# A nanobody interface on a bacterial SET domain protein

A tryptophan on a helix of the target, a bacterial SET domain-containing protein, lay against side chains from two loops of a 121-residue nanobody. The structures and binding outcomes described here were all computed, not measured.

Target sequence: MSPSAKTAAPQLYEVRKSPVHGNGVFALHDIRAGERIIEYRGERITWDQATQRAEERGGPVNHTFYFSLADGRVIDGGKRGNDARWINHACEPNCQAFEDDGKVYIHAMRDIAAGEELNYNYALIYDERHTPALKRLFECRCGTPACSGTMLAPKRRARKKADVASV

Starting nanobody: QVQLVESGGGVVQPGRSLRLSCAASGFTFGFGTMGWYRQAPGKQRELVARINLGSGSKNYADSVKGRFTISRDNSKNTMYLQMNSLKPEDTAVYYCAAFVMLGVREFSEYWGQGTQVTVSS

Predicted complex (target, then binder):
């Protein structure tokens, strides 16, 4: 039997220097595919507010912890944020970001071994129609062979519509 | 690579007009904000005018309302600032800037090198 403890469940990750660039988030324990790891927390603001904050800074900074939302708003992870803001991008990632009701959650896409750096494709899964204009707003220029030119994750159009229609 | 290049600055007399251009390359206009900013000697850089590329909403500094007009030509990937009824206090280096998301996390700021506008008698 496990002793009752004030100790929270073991933390799955830690922030440390990334061999790629800056800080990164690393698994402390094995993480199973599909497991929810962390919410990307921060102040939710409008795009105009995000622009205004950039104007007040007077120029580019090393890190902007903005996460864009489907409705055009932004989560500013620099204000009341958490360690999710340090998770780096990869075009072939081990995690995936999901937007649900204005919140963003990072989930493991596959089993992740302890010691691996966590990453996700900075593309957001949007349930709206992916017009050419929307895809261009999330243009990707990483240059890897797997890159589709957009950070917007593909929708499961045909399969998703069939499931809904049968209900 | 995104680049912004301003042009159209110069020396003019008070009451005259200038039109600034900002040629953008390395991205297609879409979601984001573009704008004009200026910095006079010894002062902090300030907003002159900006346009939300998605909604089309425009914002102007109070000091230029009614005199300046921001616009864009998407076919040329170019933003403009029409400056009418220029005053000596409009003297500054004018910068074009773009604030865009290149993905859900890649908030990017791009600034031009600036173009001098001098209004003097």

Numbering runs sequentially along each chain, without an antibody numbering scheme. The tryptophan, target W47, met the binder's CDR1 and CDR3 loops, and CDR3 continued across target Y66, F67 and Y122. Each candidate was made from the best design so far, called the incumbent, and compared with it.

## CDR1 and the CDR3 loop

The pair F31D and Y110F merited attention because it improved predicted binding. Binder F31 had rested against target W47 and G72, whereas the aspartate made no lasting contact, and neither did either ring at binder position 110. Elsewhere, binder V2 reached target Y126, and binder R105 gained a hydrogen bond to the backbone of target T64. The contacts offered no clear explanation, and neither substitution could be credited alone. Both were carried forward.

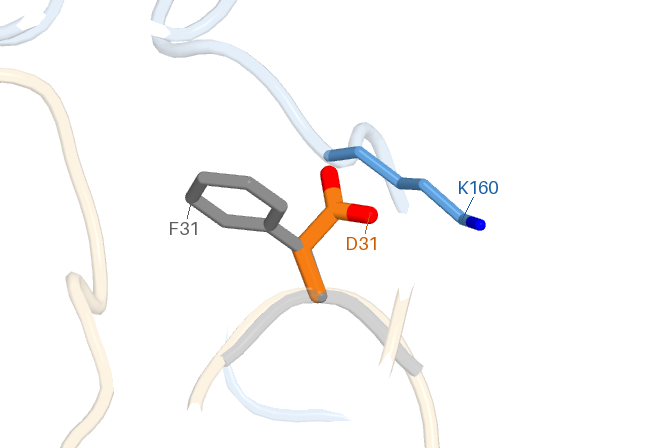
F31D near target K160, with the old binder laid onto the new pose, the old side chain in gray, the new in orange and the target in blue. These views use one predicted model apiece and draw its polar contacts as dashes; the text follows the consensus of the predictions, so the two can differ.

Relative to the incumbent, L102K made the predicted interaction far weaker. The CDR3 leucine had lain against target Y126 and F138, its backbone hydrogen-bonded to that of target I125. With lysine, the binder could not be placed reliably, probably because a charge was costly to bury among those rings.

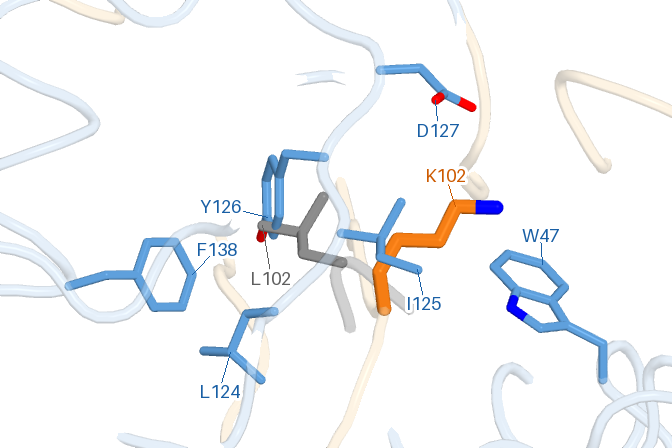
L102K with target W47, L124, I125, Y126 and F138.

The verdict on L102W was better predicted binding. Tryptophan kept the contacts with target Y126 and F138 and added L124 and L134, although the backbone bond to I125 disappeared. Among other shifts, the backbones of binder T28 and G103 gained hydrogen bonds to target Y126 and S68, respectively, while binder V2 and G26 let go of Y126. Together with the lysine result, this suggested a hydrophobic patch with room for a broad ring. L102W was retained.

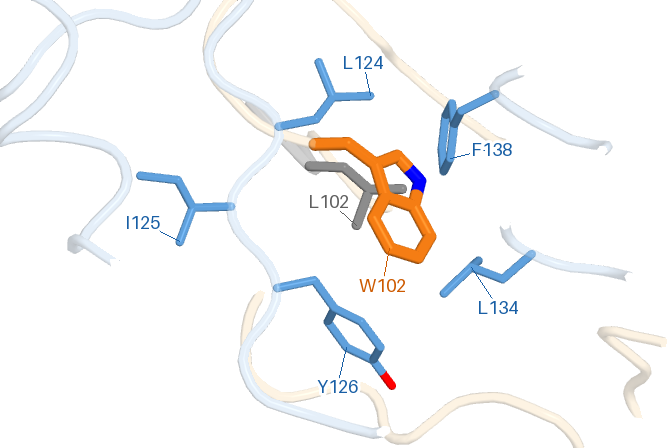
L102W among target L124, I125, Y126, L134 and F138.

The effect of R105L was to reduce predicted engagement of the target. Leucine still touched target Y40, F67, Y120 and Y122, but could not reproduce arginine's hydrogen bonds to Y120 and to the target backbone at T64, Y66 and R85. Neighboring binder V104 also lost its backbone bond to target Y122. This aromatic pocket apparently rewarded a polar tip as well as a nonpolar stem, and arginine stayed.

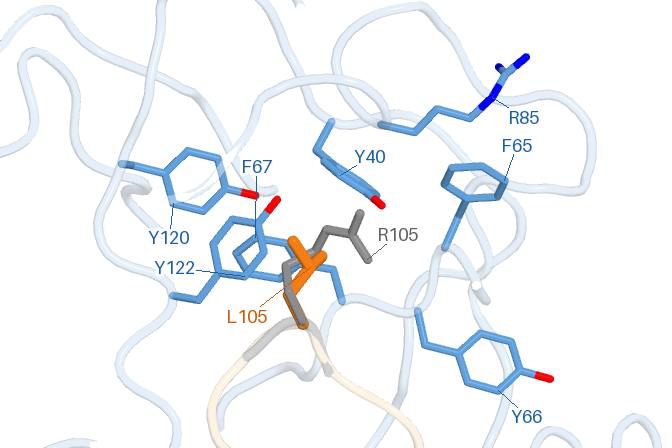
R105L with target Y40, Y66, F67, R85, Y120 and Y122.

The combination of F107L and E109S was instructive because it severely impaired predicted binding. Binder F107 had nestled among target W47, A54, T64 and Y66, while binder E109 formed a salt bridge with target R57. No dependable model of the new complex emerged. Lost packing, lost charge pairing or both could have been responsible, and the incumbent stood.

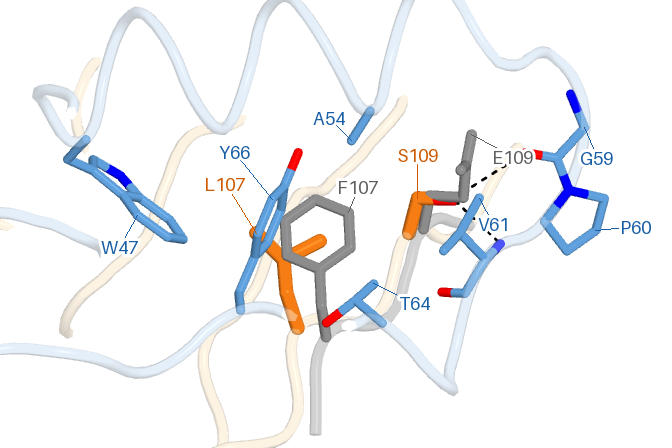
F107L and E109S with target W47, A54, P60, T64 and Y66.

## CDR2 and the acidic helix

Compared with the incumbent, R50K strengthened the modelled interaction. Arginine had formed a salt bridge with target E55, and lysine paired with target D48 instead. Binder framework residues R45 and W111 gained contacts with E55, while binder E109 exchanged its bridge to target R57 for contact with A54. Lysine may have distributed the binder's contacts better between the two acidic residues. It was carried forward.

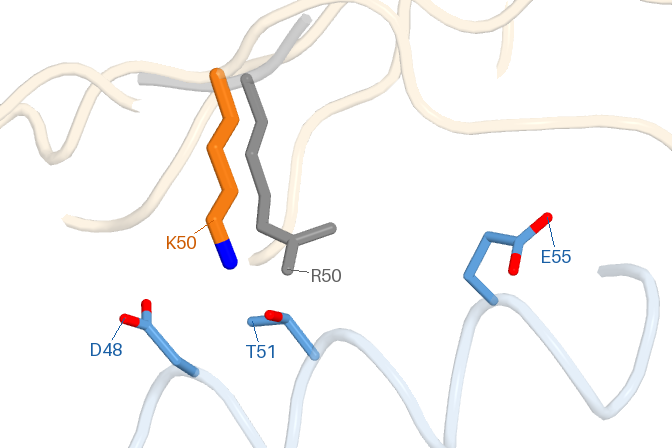
R50K beside target D48, T51 and E55.

In short, S55D was predicted to improve binding. Neither serine nor aspartate at this CDR2 position held a steady contact with the target, and binder R105 lost its hydrogen bond to the backbone of target T64. The contacts did not explain the gain, but S55D joined the incumbent.

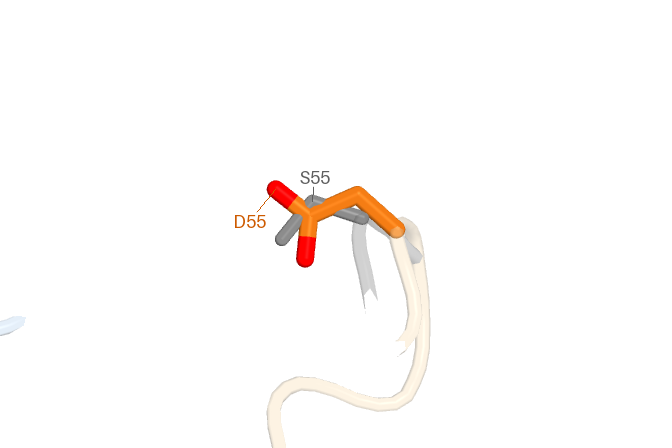
S55D, with no target residue near enough to be drawn.

## Side chains and backbone in CDR3 and CDR1

With F107L alone, predicted engagement fell far below that of the incumbent. Phenylalanine had occupied the space between target W47, A54, T64 and Y66, and the leucine candidate had no reliable bound arrangement. The substitution was thus damaging even without E109S. Leucine is also hydrophobic, so the size or flat face of the ring probably mattered. Phenylalanine was kept.

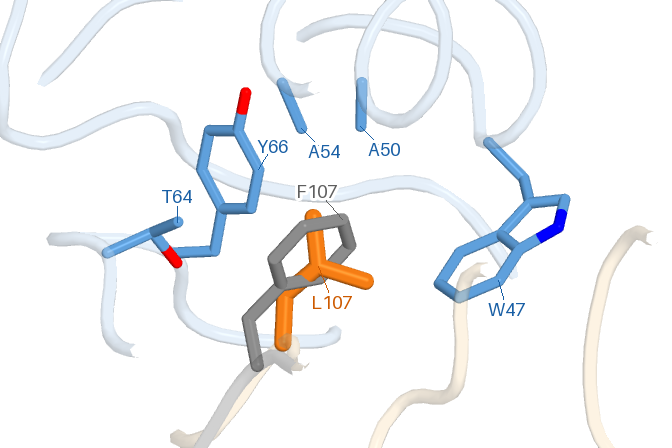
F107L among target W47, A50, A54, T64 and Y66.

G26Y deserved a look because it left predicted binding about the same. Tyrosine preserved this CDR1 position's backbone hydrogen bond to target T131 and added contact with A133, while binder F27 reached target L134. However, binder V2 lost target A133 and binder T28 lost target E128. The gains and losses appeared to cancel, and glycine remained.

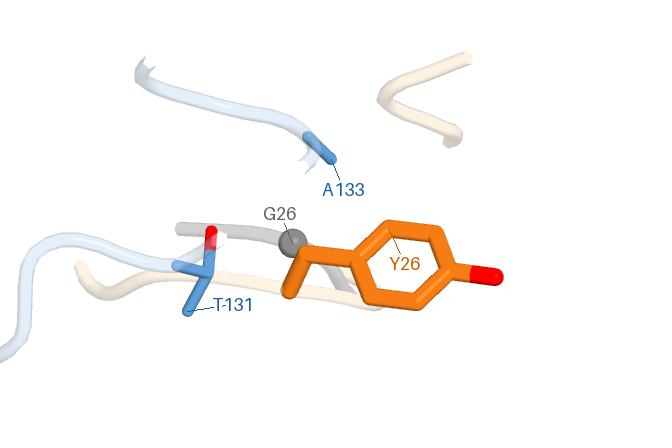
G26Y beside target T131 and A133.

Relative to the incumbent, S108M weakened the predicted interaction. The CDR3 serine had only grazed target L137 and F138, whereas methionine settled against both. Binder Y37 gained a hydrogen bond to target E55, but binder G26 and T28 lost contacts with target T131 and E128, and binder R45 lost its salt bridge to E55. The added bulk may have displaced other parts of the interface, and it was not adopted.

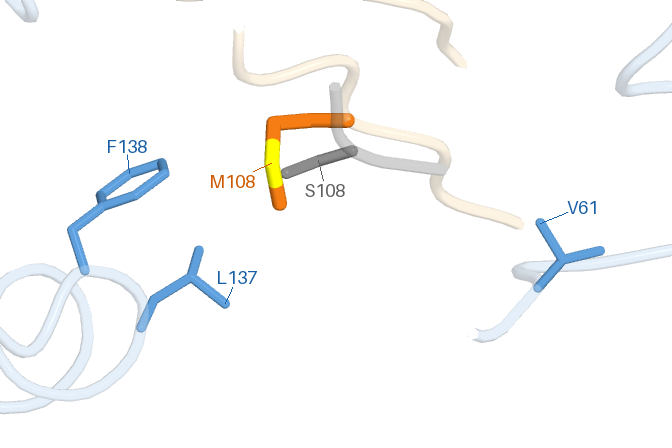
S108M with target V61, L137 and F138.

For G103P, the prediction was much worse binding. The backbone of this CDR3 glycine had hydrogen-bonded to target S68, and the proline candidate could not be positioned with confidence. Proline lacks an amide hydrogen and restricts backbone angles, either of which could have disrupted the loop. Glycine stayed.

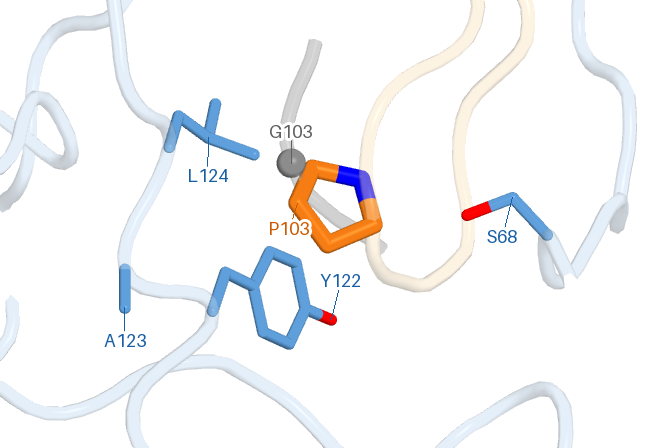
G103P with target S68, Y122, A123 and L124.

After V100R, computed engagement was comparable to the incumbent's. The CDR3 valine had merely brushed target W47, and arginine brushed W47 and Y126. Binder R45 and K50 lost their salt bridges, while binder E109 regained its bridge to target R57 and binder Y37 hydrogen-bonded to target E55. This lightly engaged position seemed to tolerate a charge without benefiting, so valine was kept.

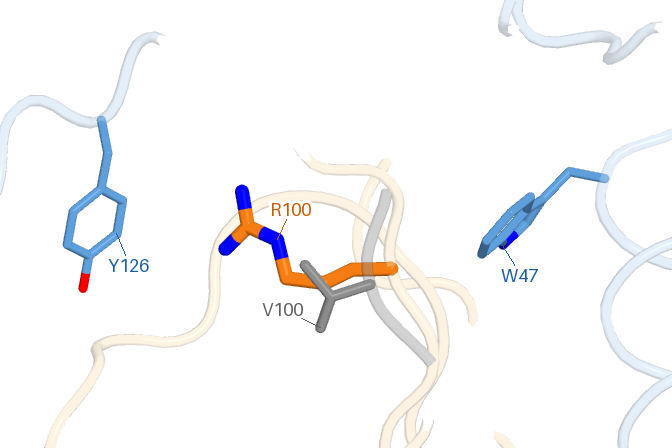
V100R near target W47 and Y126.

## Around the target tryptophan and the interface rim

T28S with K50I was notable for sharply impairing predicted binding. Binder T28 had touched target E128 and hydrogen-bonded through its backbone to target Y126, while binder K50 paired with target D48. The candidate yielded no trustworthy complex. Isoleucine cannot form a salt bridge, which made it a plausible cause, but neither substitution was tested alone. Both were set aside.

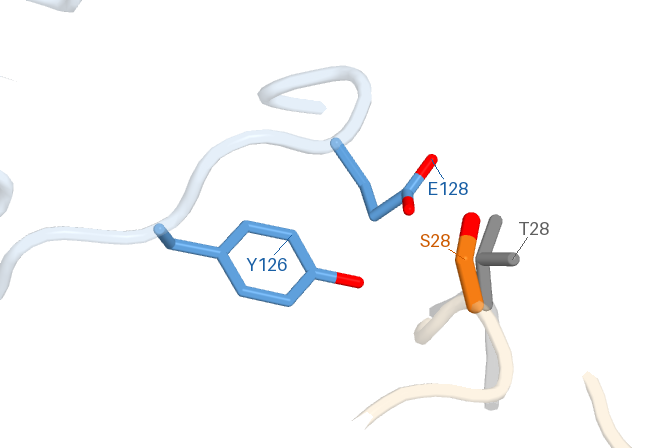
T28S near target Y126 and E128, with the candidate laid onto the earlier design's pose.

Against the incumbent, N52L made the modelled interaction far weaker. The CDR2 asparagine had made only glancing contact with target W47, and leucine made similarly slight contact with target D48. Binder R45 also lost its salt bridge to target E55. A nonpolar group near an acid may have been unfavorable, but these small changes did not account for so large a decline. Asparagine remained.

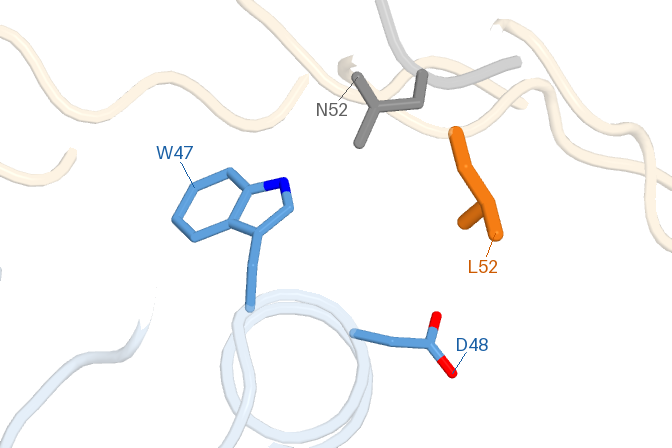
N52L beside target W47 and D48.

The verdict on F99R was much poorer predicted binding. This CDR3 phenylalanine had lain along the target helix, against W47, T51, A54 and E55. With arginine, no convincing placement was found. Despite the acids nearby, a flexible cation was apparently a poor replacement for the ring, and the incumbent stood.

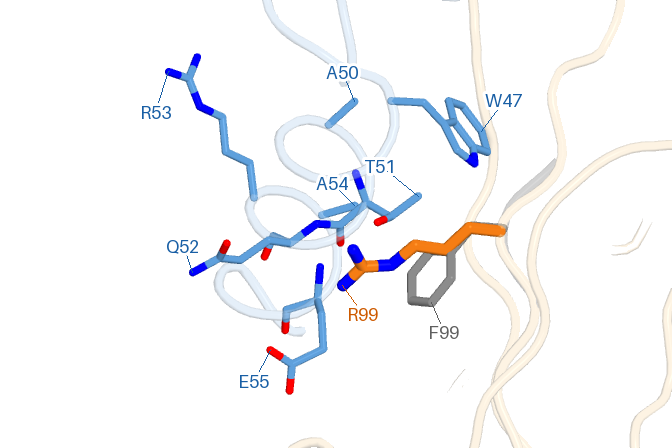
F99R with target W47, T51, A54 and E55, the candidate laid onto the earlier design's pose.

The effect of S108A was a large reduction in predicted engagement. Serine had skimmed target L137 and F138, whereas alanine skimmed target V61. Binder R45 lost its hydrogen bond to the backbone of target E55, and binder M101 lost contact with target F67. Since both methionine and alanine fared worse, the serine hydroxyl may have helped shape CDR3, although its target contacts did not establish this. Serine was retained.

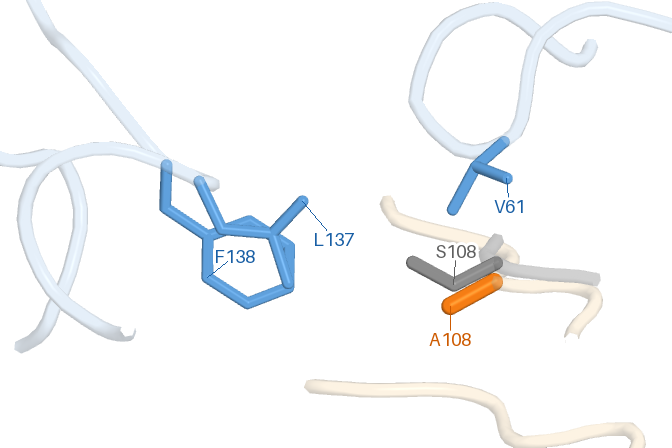
S108A with target V61, L137 and F138.

## The interface as a whole

The best design carried F31D, R50K, S55D, L102W and Y110F. It was predicted to bind far better than the starting nanobody, and its interface was modelled with confidence.

Final sequence: QVQLVESGGGVVQPGRSLRLSCAASGFTFGDGTMGWYRQAPGKQRELVAKINLGDGSKNYADSVKGRFTISRDNSKNTMYLQMNSLKPEDTAVYYCAAFVMWGVREFSEFWGQGTQVTVSS

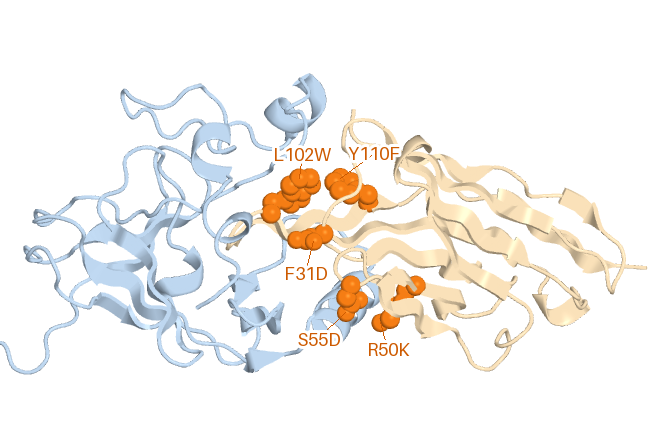
The final complex, with the target in pale blue, the binder in pale orange and the side chains that differ from the start as orange spheres.

The predictions favored an interface carried by the binder's CDR3. That meant phenylalanines at 99 and 107 against the helix bearing target W47, and tryptophan at binder position 102 against target L124, Y126, L134 and F138. Binder R105 supplied both packing and hydrogen bonds among the target's aromatic rings, while binder G103 and V104 provided backbone hydrogen bonds.

Outside that loop, the predictions favored binder K50 opposite target D48. They also preferred the binder's polar N52, D55 and S108 to the alternatives tried, despite little or no target contact. Larger side chains at binder positions 26 and 100 brought no expected benefit. The binder substitutions to avoid, by these predictions, were a positive charge at 99 or 102, proline at 103, leucine at 52, 105 or 107, and methionine or alanine at 108.